The target was a transcriptional regulator, or possibly one domain of it, and the binder was a 118-residue nanobody.

Target sequence: MMNKAIKKAIKIAGSQKKLADLCGVKQPTVWRWLHGGGITFRYLKSIVESSGGEIKPHELNKDFENLTKFLKQN

Starting nanobody: EVQLVESGGGLVQPGGSLTLSCAASGFTFSSANMAWYRQAPGKKRELVAGIDTDGNTDYMDSVKGRFTISRDNAKNSVYLQMNSLRAEDTAVYYCAAGLDSNDDETYWGQGTLVTVSS

In silico complex, binder last:
Amino acid sequence: MMNKAIKKAIKIAGSQKKLADLCGVKQPTVWRWLHGGGITFRYLKSIVESSGGEIKPHELNKDFENLTKFLKQN
Amino acid sequence: EVQLVESGGGLVQPGGSLTLSCAASGFTFSSANMAWYRQAPGKKRELVAGIDTDGNTDYMDSVKGRFTISRDNAKNSVYLQMNSLRAEDTAVYYCAAGLDSNDDETYWGQGTLVTVSS
Repeated sequence: MMNKAIKKAIKIAGSQKKLADLCGVKQPTVWRWLHGGGITFRYLKSIVESSGGEIKPHELNKDFENLTKFLKQN
Repeated sequence: EVQLVESGGGLVQPGGSLTLSCAASGFTFSSANMAWYRQAPGKKRELVAGIDTDGNTDYMDSVKGRFTISRDNAKNSVYLQMNSLRAEDTAVYYCAAGLDSNDDETYWGQGTLVTVSS
């Protein structure tokens, strides 16, 4: 039960510790994200940026995808 | 060969306390991230608590304030202090070790059963 987008982010960063450093958290938090823990909205930007844009916000949080679709209805 | 041996499981009343221990061998313990997982019957295994090589910790929301993970590098051991136990905490608890290189190198113990029942 691993979050595929977080697994990809870890691979791009090089390790769980490296991703944690880029996001301003500690490794156990990244380990929890990987195993299905909630990802606080404030961290989506830093995770996306750590990937150089290869990971999109909707890949990390389905609720964000739904909100984005709602906002773009204009 | 990596070995993780859990102990300390048992039957405990709701509101009670229990300390789990995990003895590690076969790797450089001080360089490994350690965690406790649990799996209740019919449910997916879930990460309960983690502790990195620097002693930083994180917990699943439902156990925050009740469980404390700690490590003793001199004894190659990791512990889970469980307080204010609830029936929902009933599960097999697994010690896990992760090397810092990637997410695919997780080693598991055999598990120790914790039953919370009146």

Numbering is sequential along each chain and follows no antibody scheme. The site was a mostly helical patch around target W31, with basic residues nearby. Binder N33, A35, Y37 and L47 surrounded that tryptophan, CDR2 met target K26, P28, T29 and R32, and D104 in CDR3 paired with target K7. All structures and outcomes here were predicted computationally, and none was tested by experiment.

## Trial 1: T57Y/S101N

Following T57Y/S101N, the binder was predicted to bind more tightly than the starting design. In CDR3, S101 had only grazed target G14 and S15, whereas N101 made a backbone-to-backbone hydrogen bond with target Q16. Position 57 in CDR2 stayed at the fringe of target P28, and binder M60 settled against target R32 and G37. The edits' contributions could not be separated, and both were carried forward in the incumbent, the best design so far.

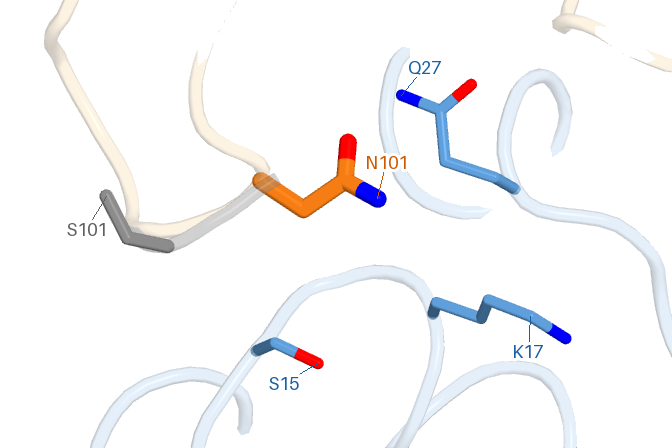
S101N, with the old side chain in gray, the new one in orange, and target S15, K17 and Q27 in blue. Here and below, any dashes link polar atoms that lie close in one sampled model; the discussion ignores those that don't recur across predictions.

## Trial 2: N33D/Y57T

Modeling suggested that, upon N33D/Y57T, the binder lost much of its affinity. N33 in CDR1 had rested against target Q27 and W31, but the variant had no reliable placement. A charge beside the tryptophan may have been costly, although position 57 reverted at the same time.

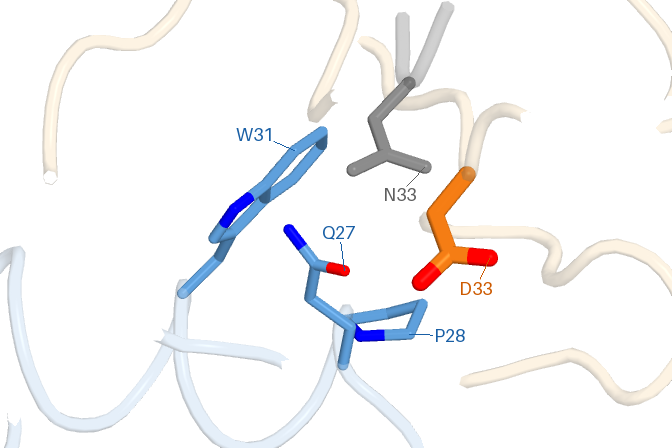
N33D beside target Q27, P28 and W31.

## Trial 3: G50W/Y57W

Introducing G50W/Y57W gave a steep decline in predicted binding. Both CDR2 positions had only brushed target P28, and no convincing complex emerged with the tryptophans. One or both rings may have been too bulky.

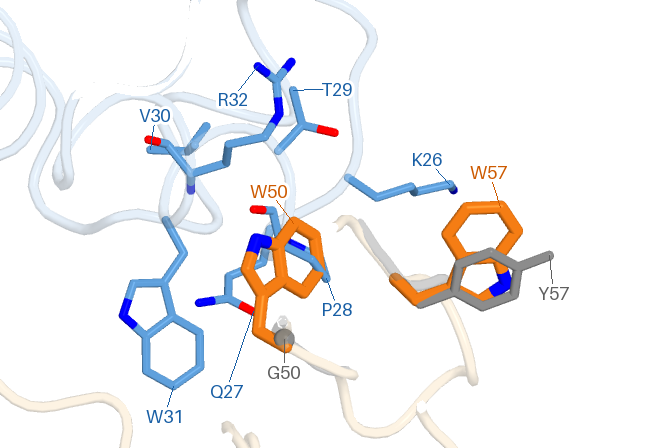
G50W/Y57W overlaid on the incumbent's pose, with target K26 through R32.

## Trial 4: D52Y/D104Y

The computed effect of D52Y/D104Y on binding was strongly negative. Binder D52 had lain against target P28, while D104 no longer had a stable partner in the incumbent. The variant could not be placed with confidence, perhaps because removing acidic groups weakened its attraction to a basic target.

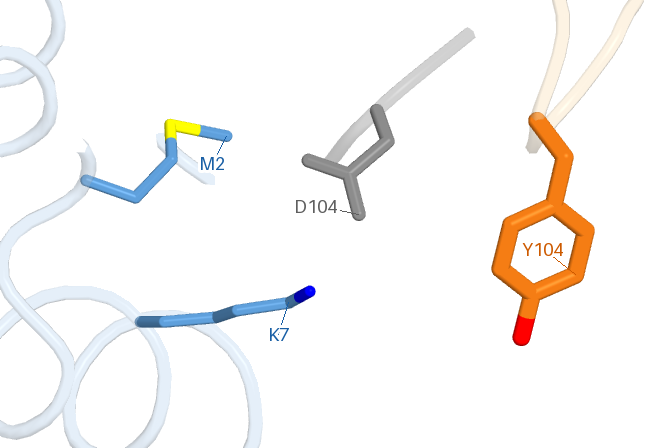
D104Y overlaid on the incumbent's pose, with target M2 and K7.

## Trial 5: N33D/D103P

Following N33D/D103P, the binder was expected to bind far less tightly. Binder D103 had skimmed target K7, K11 and Q16, and the variant found no dependable binding mode. This second loss with D33 cast further suspicion on a charge beside target W31, but proline could also have distorted CDR3.

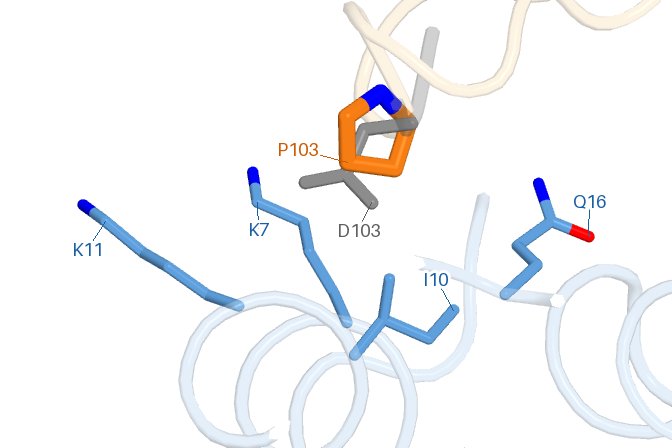
D103P with target K7, I10, K11 and Q16.

## Trial 6: G98Q

Modeling suggested that, upon G98Q, the binder gained a great deal of affinity. Glycine at this CDR3 position had hardly reached target W31, while glutamine lay against it, plausibly filling a gap. Binder D103 also closed onto target S15 and Q16, hydrogen bonding to the Q16 backbone. This single edit was kept in the new incumbent.

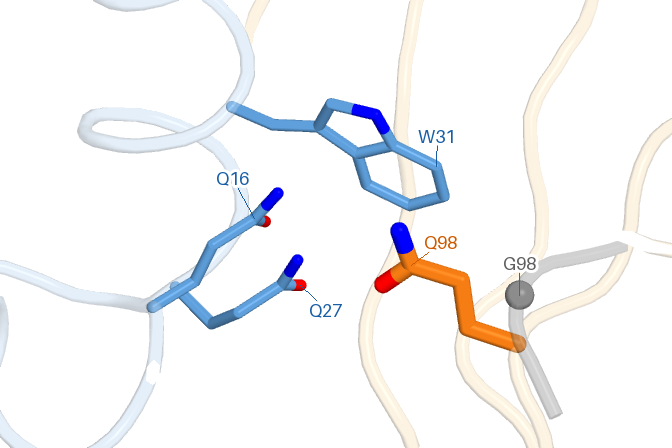
G98Q with target Q16, Q27 and W31.

## Trial 7: T106L

Introducing T106L gave essentially no shift in predicted binding. T106 in CDR3 had made no lasting contact, and leucine only grazed target W31, while binder Q98 lost its packing on that ring. The edit was not kept.

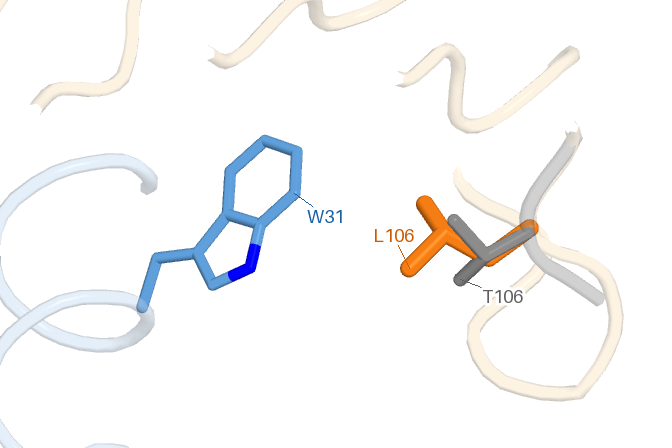
T106L near target W31.

## Trial 8: Q98P/D103P

The modeled effect of Q98P/D103P on binding was strongly negative. Binder P98 still met target W31, but P103 left target S15 and Q16 for L34, and binder N33 came off W31. The prolines apparently reshaped CDR3, and new hydrogen bonds from binder D100 to target S15, Q16 and K17 did not compensate.

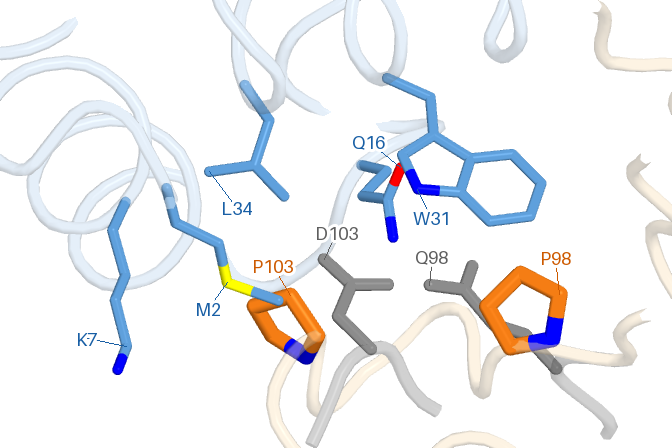
Q98P/D103P with the incumbent overlaid on the new pose, showing target M2, K7, Q16, W31 and L34.

## Trial 9: M34V/N56E

Following M34V/N56E, the binder was predicted to bind less tightly. Position 34 in CDR1 remained marginal to target W31. In CDR2, E56 lay against target K26 as asparagine had, forming no salt bridge despite the opposite charges. These contacts did not explain the loss.

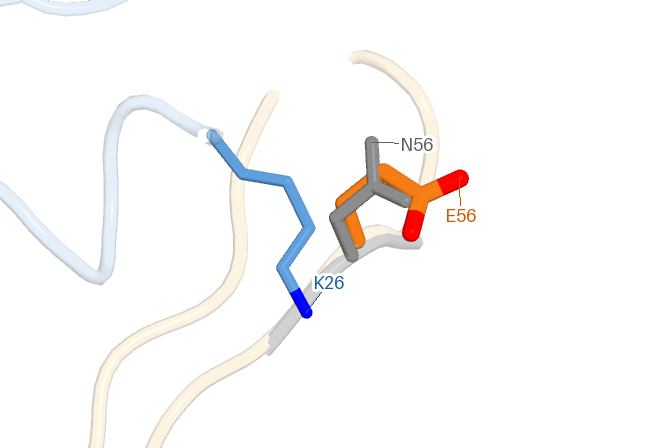
N56E beside target K26.

## Trial 10: N33L

Modeling suggested that N33L cost the binder much of its affinity. Leucine touched target Q27 and W31 just as asparagine had, so the contacts offered no explanation. A branched, purely aliphatic group may have been a poor match for the neighboring amide and indole.

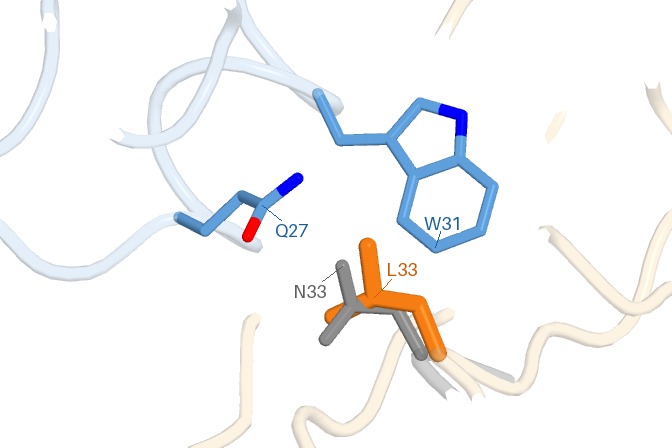
N33L with target Q27 and W31.

## Trial 11: Q98V/N101Y

Introducing Q98V/N101Y brought a large decline in computed binding. Binder V98 stayed against target W31, while Y101 lost the faint contact that N101 had with target S15 and K17. Valine lacks glutamine's reach and amide, which may have mattered, but either edit could have been responsible.

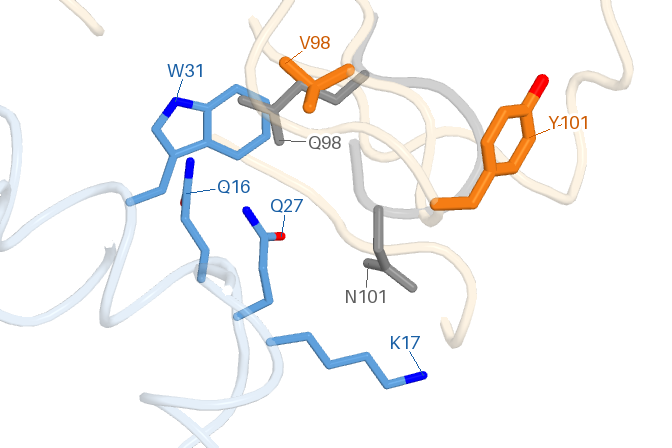
Q98V/N101Y with target Q16, K17, Q27 and W31.

## Trial 12: M34I/A35V

The predicted effect of M34I/A35V on binding was strongly negative. In CDR1, I34 had no stable target contact and V35 still met target W31. However, framework Y37 lost its hydrogen bonds to target W31 and H35, and binder N33 left target Q27. Extra bulk at 35 may have shifted the interface, with a new contact between binder N56 and target P28 offering little in return.

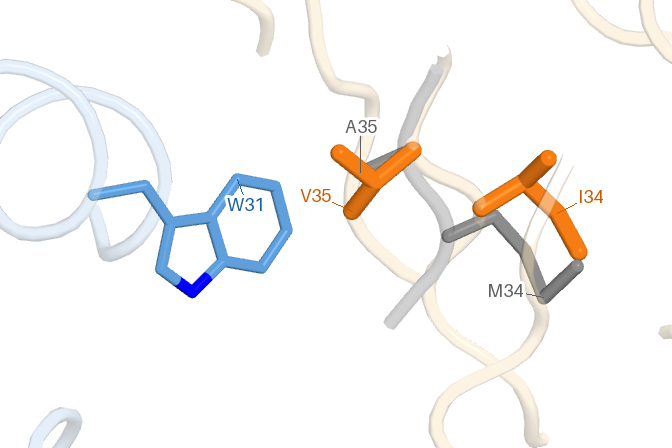
M34I/A35V beside target W31.

## Trial 13: N33S/D58P

Following N33S/D58P, the binder was expected to bind far more weakly. D58 in CDR2 had contacted target P28, hydrogen bonded to T29 and formed a salt bridge with R32. Proline could supply neither polar interaction, and serine shortened the side chain facing target W31. Either could explain why no credible complex emerged.

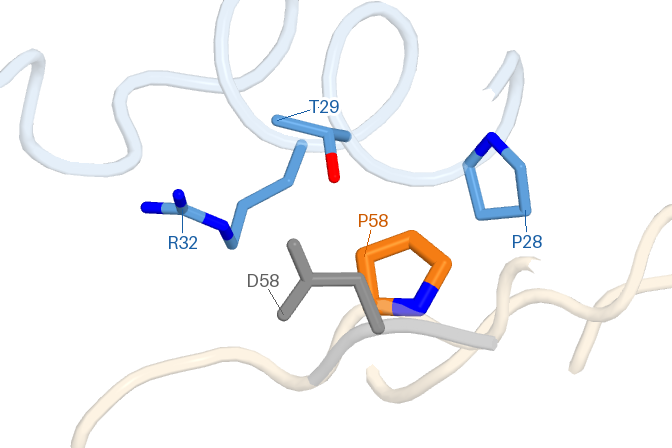
D58P overlaid on the incumbent's pose, with target P28, T29 and R32.

## Trial 14: Y57A/D58R

Modeling suggested a large loss of affinity upon Y57A/D58R. The variant had no reliable placement. Binder Y57 had been peripheral, so the likelier cause was reversing the charge that had paired with target R32, although that edit was not tested alone.

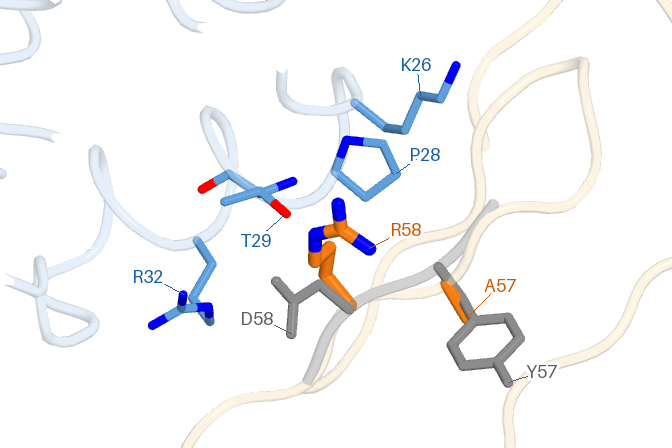
Y57A/D58R overlaid on the incumbent's pose, with target K26, P28, T29 and R32.

## Trial 15: N33Y/G50M

Introducing N33Y/G50M gave an improvement in predicted binding. Binder Y33 kept the contacts with target Q27 and W31, offering an aromatic face with a polar tip. Where G50 had scarcely reached the target, M50 nestled against P28, W31 and R32, perhaps because its flexible chain could adapt to the space. Binder D103 added a backbone hydrogen bond to target Q16, while D58 lost packing against target T29 and R32 but kept its polar links to them. Both edits entered the incumbent, their separate effects unknown.

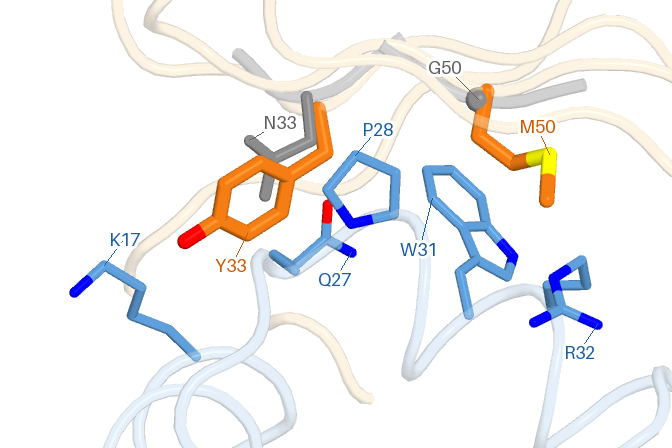
N33Y/G50M with target K17, Q27, P28, W31 and R32.

## Trial 16: A35I/D103N

The computed effect of A35I/D103N on binding was strongly negative. Binder A35 had sat against target W31, and D103 had held target S15 and Q16. The variant could not be positioned reliably, possibly through crowding at the tryptophan, loss of the CDR3 charge, or both.

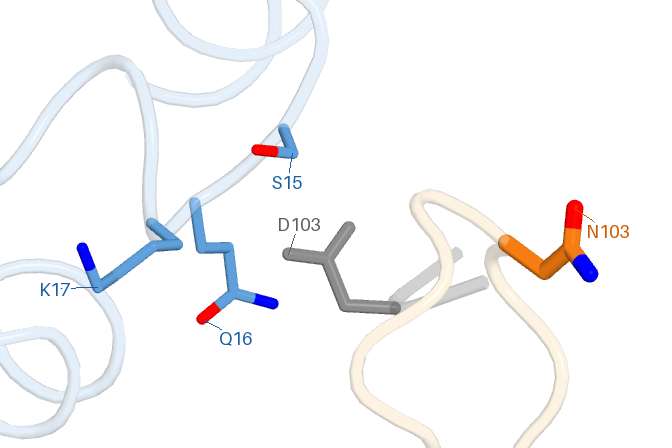
D103N overlaid on the incumbent's pose, with target S15, Q16 and K17.

## Trial 17: D58M

Following D58M, the binder was predicted to bind much less tightly. Methionine lay against target P28 and R32 but gave up the hydrogen bond to T29 and the salt bridge to R32. New polar links from binder D61, Q98 and D103 to target R32, Q27 and K17, respectively, did not make up for it, suggesting that the carboxylate mattered at this particular spot.

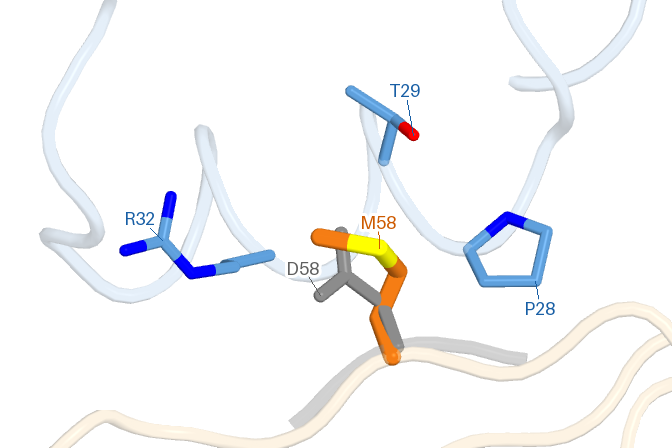
D58M with target P28, T29 and R32.

## Trial 18: D58E

Modeling suggested that, upon D58E, the binder lost affinity. Glutamate preserved the hydrogen bond to target T29 and the salt bridge to R32, and binder D103 gained a hydrogen bond to the target K17 backbone. The contacts left the loss unexplained, though the longer side chain may have fitted less comfortably.

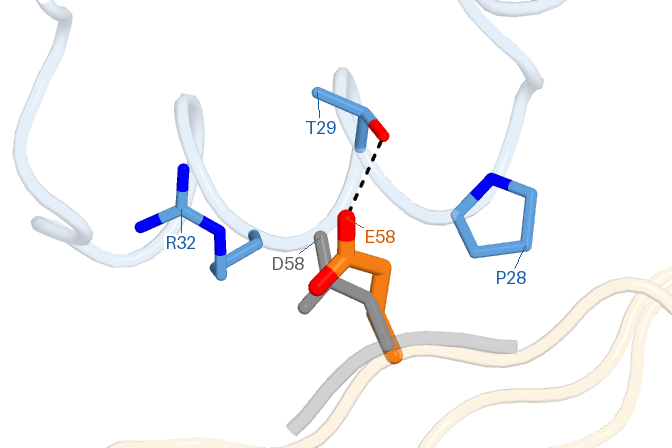
D58E with target P28, T29 and R32.

## Trial 19: A35Y/Y57L

Introducing A35Y/Y57L gave a decline in modeled binding. Binder Y35 touched target W31 and hydrogen bonded to Q27, while L57 remained peripheral. However, binder Y33 moved from target W31 to Q16 and K17, and binder Y37 lost its hydrogen bonds to target W31 and H35. The larger residue at 35 seemed to displace its neighbors.

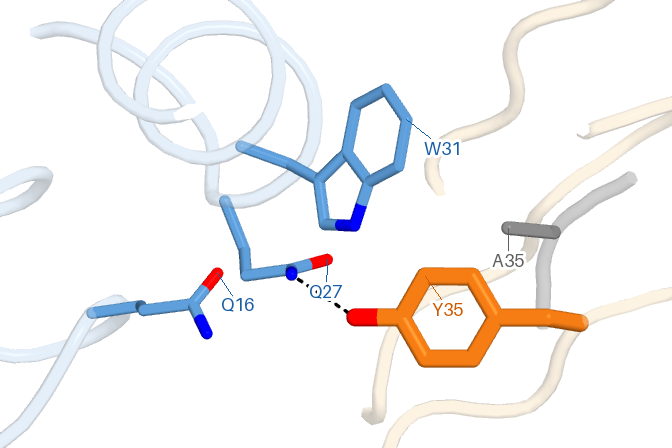
A35Y with target Q16, Q27 and W31.

## The resulting design

The best design came from trial 15. It carried N33Y/G50M/T57Y/G98Q/S101N and was predicted to bind far better than the start, with a confidently modeled interface.

Final sequence: EVQLVESGGGLVQPGGSLTLSCAASGFTFSSAYMAWYRQAPGKKRELVAMIDTDGNYDYMDSVKGRFTISRDNAKNSVYLQMNSLRAEDTAVYYCAAQLDNNDDETYWGQGTLVTVSS

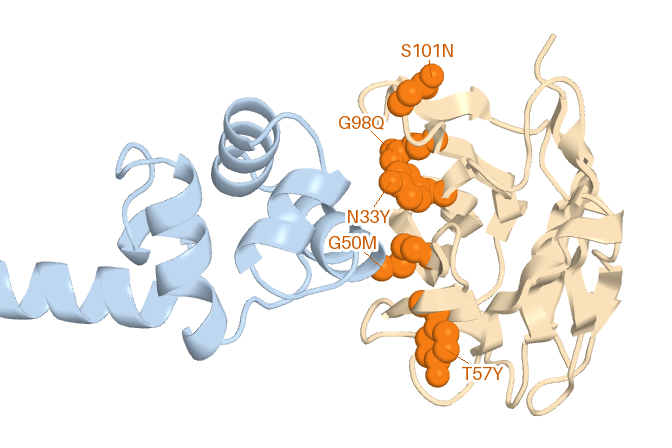
The final complex, with the target in pale blue, the binder in pale orange and side chains that differ from the start as orange spheres.

## What the predictions favored

The predictions favored enclosing target W31 with binder Y33, A35, Y37, L47, M50 and Q98. Glutamine at 98 was the only gain traced to a single edit, while aromatic Y33 and flexible, hydrophobic M50 helped as a pair. Position 35 did best as a small alanine, apparently leaving Y37 free to hydrogen bond to target W31 and H35.

Around that core, they favored short acidic side chains on the binder: D58 against target T29 and R32, where even glutamate fell short, and, less certainly, D103 against target S15 and Q16.

They argued against leucine at binder position 33 and against replacing D58. On the weaker evidence of paired edits, they also disfavored aspartate at 33, added bulk at 35, tryptophan at 50, prolines in CDR3 and the removal of acidic residues near this basic target.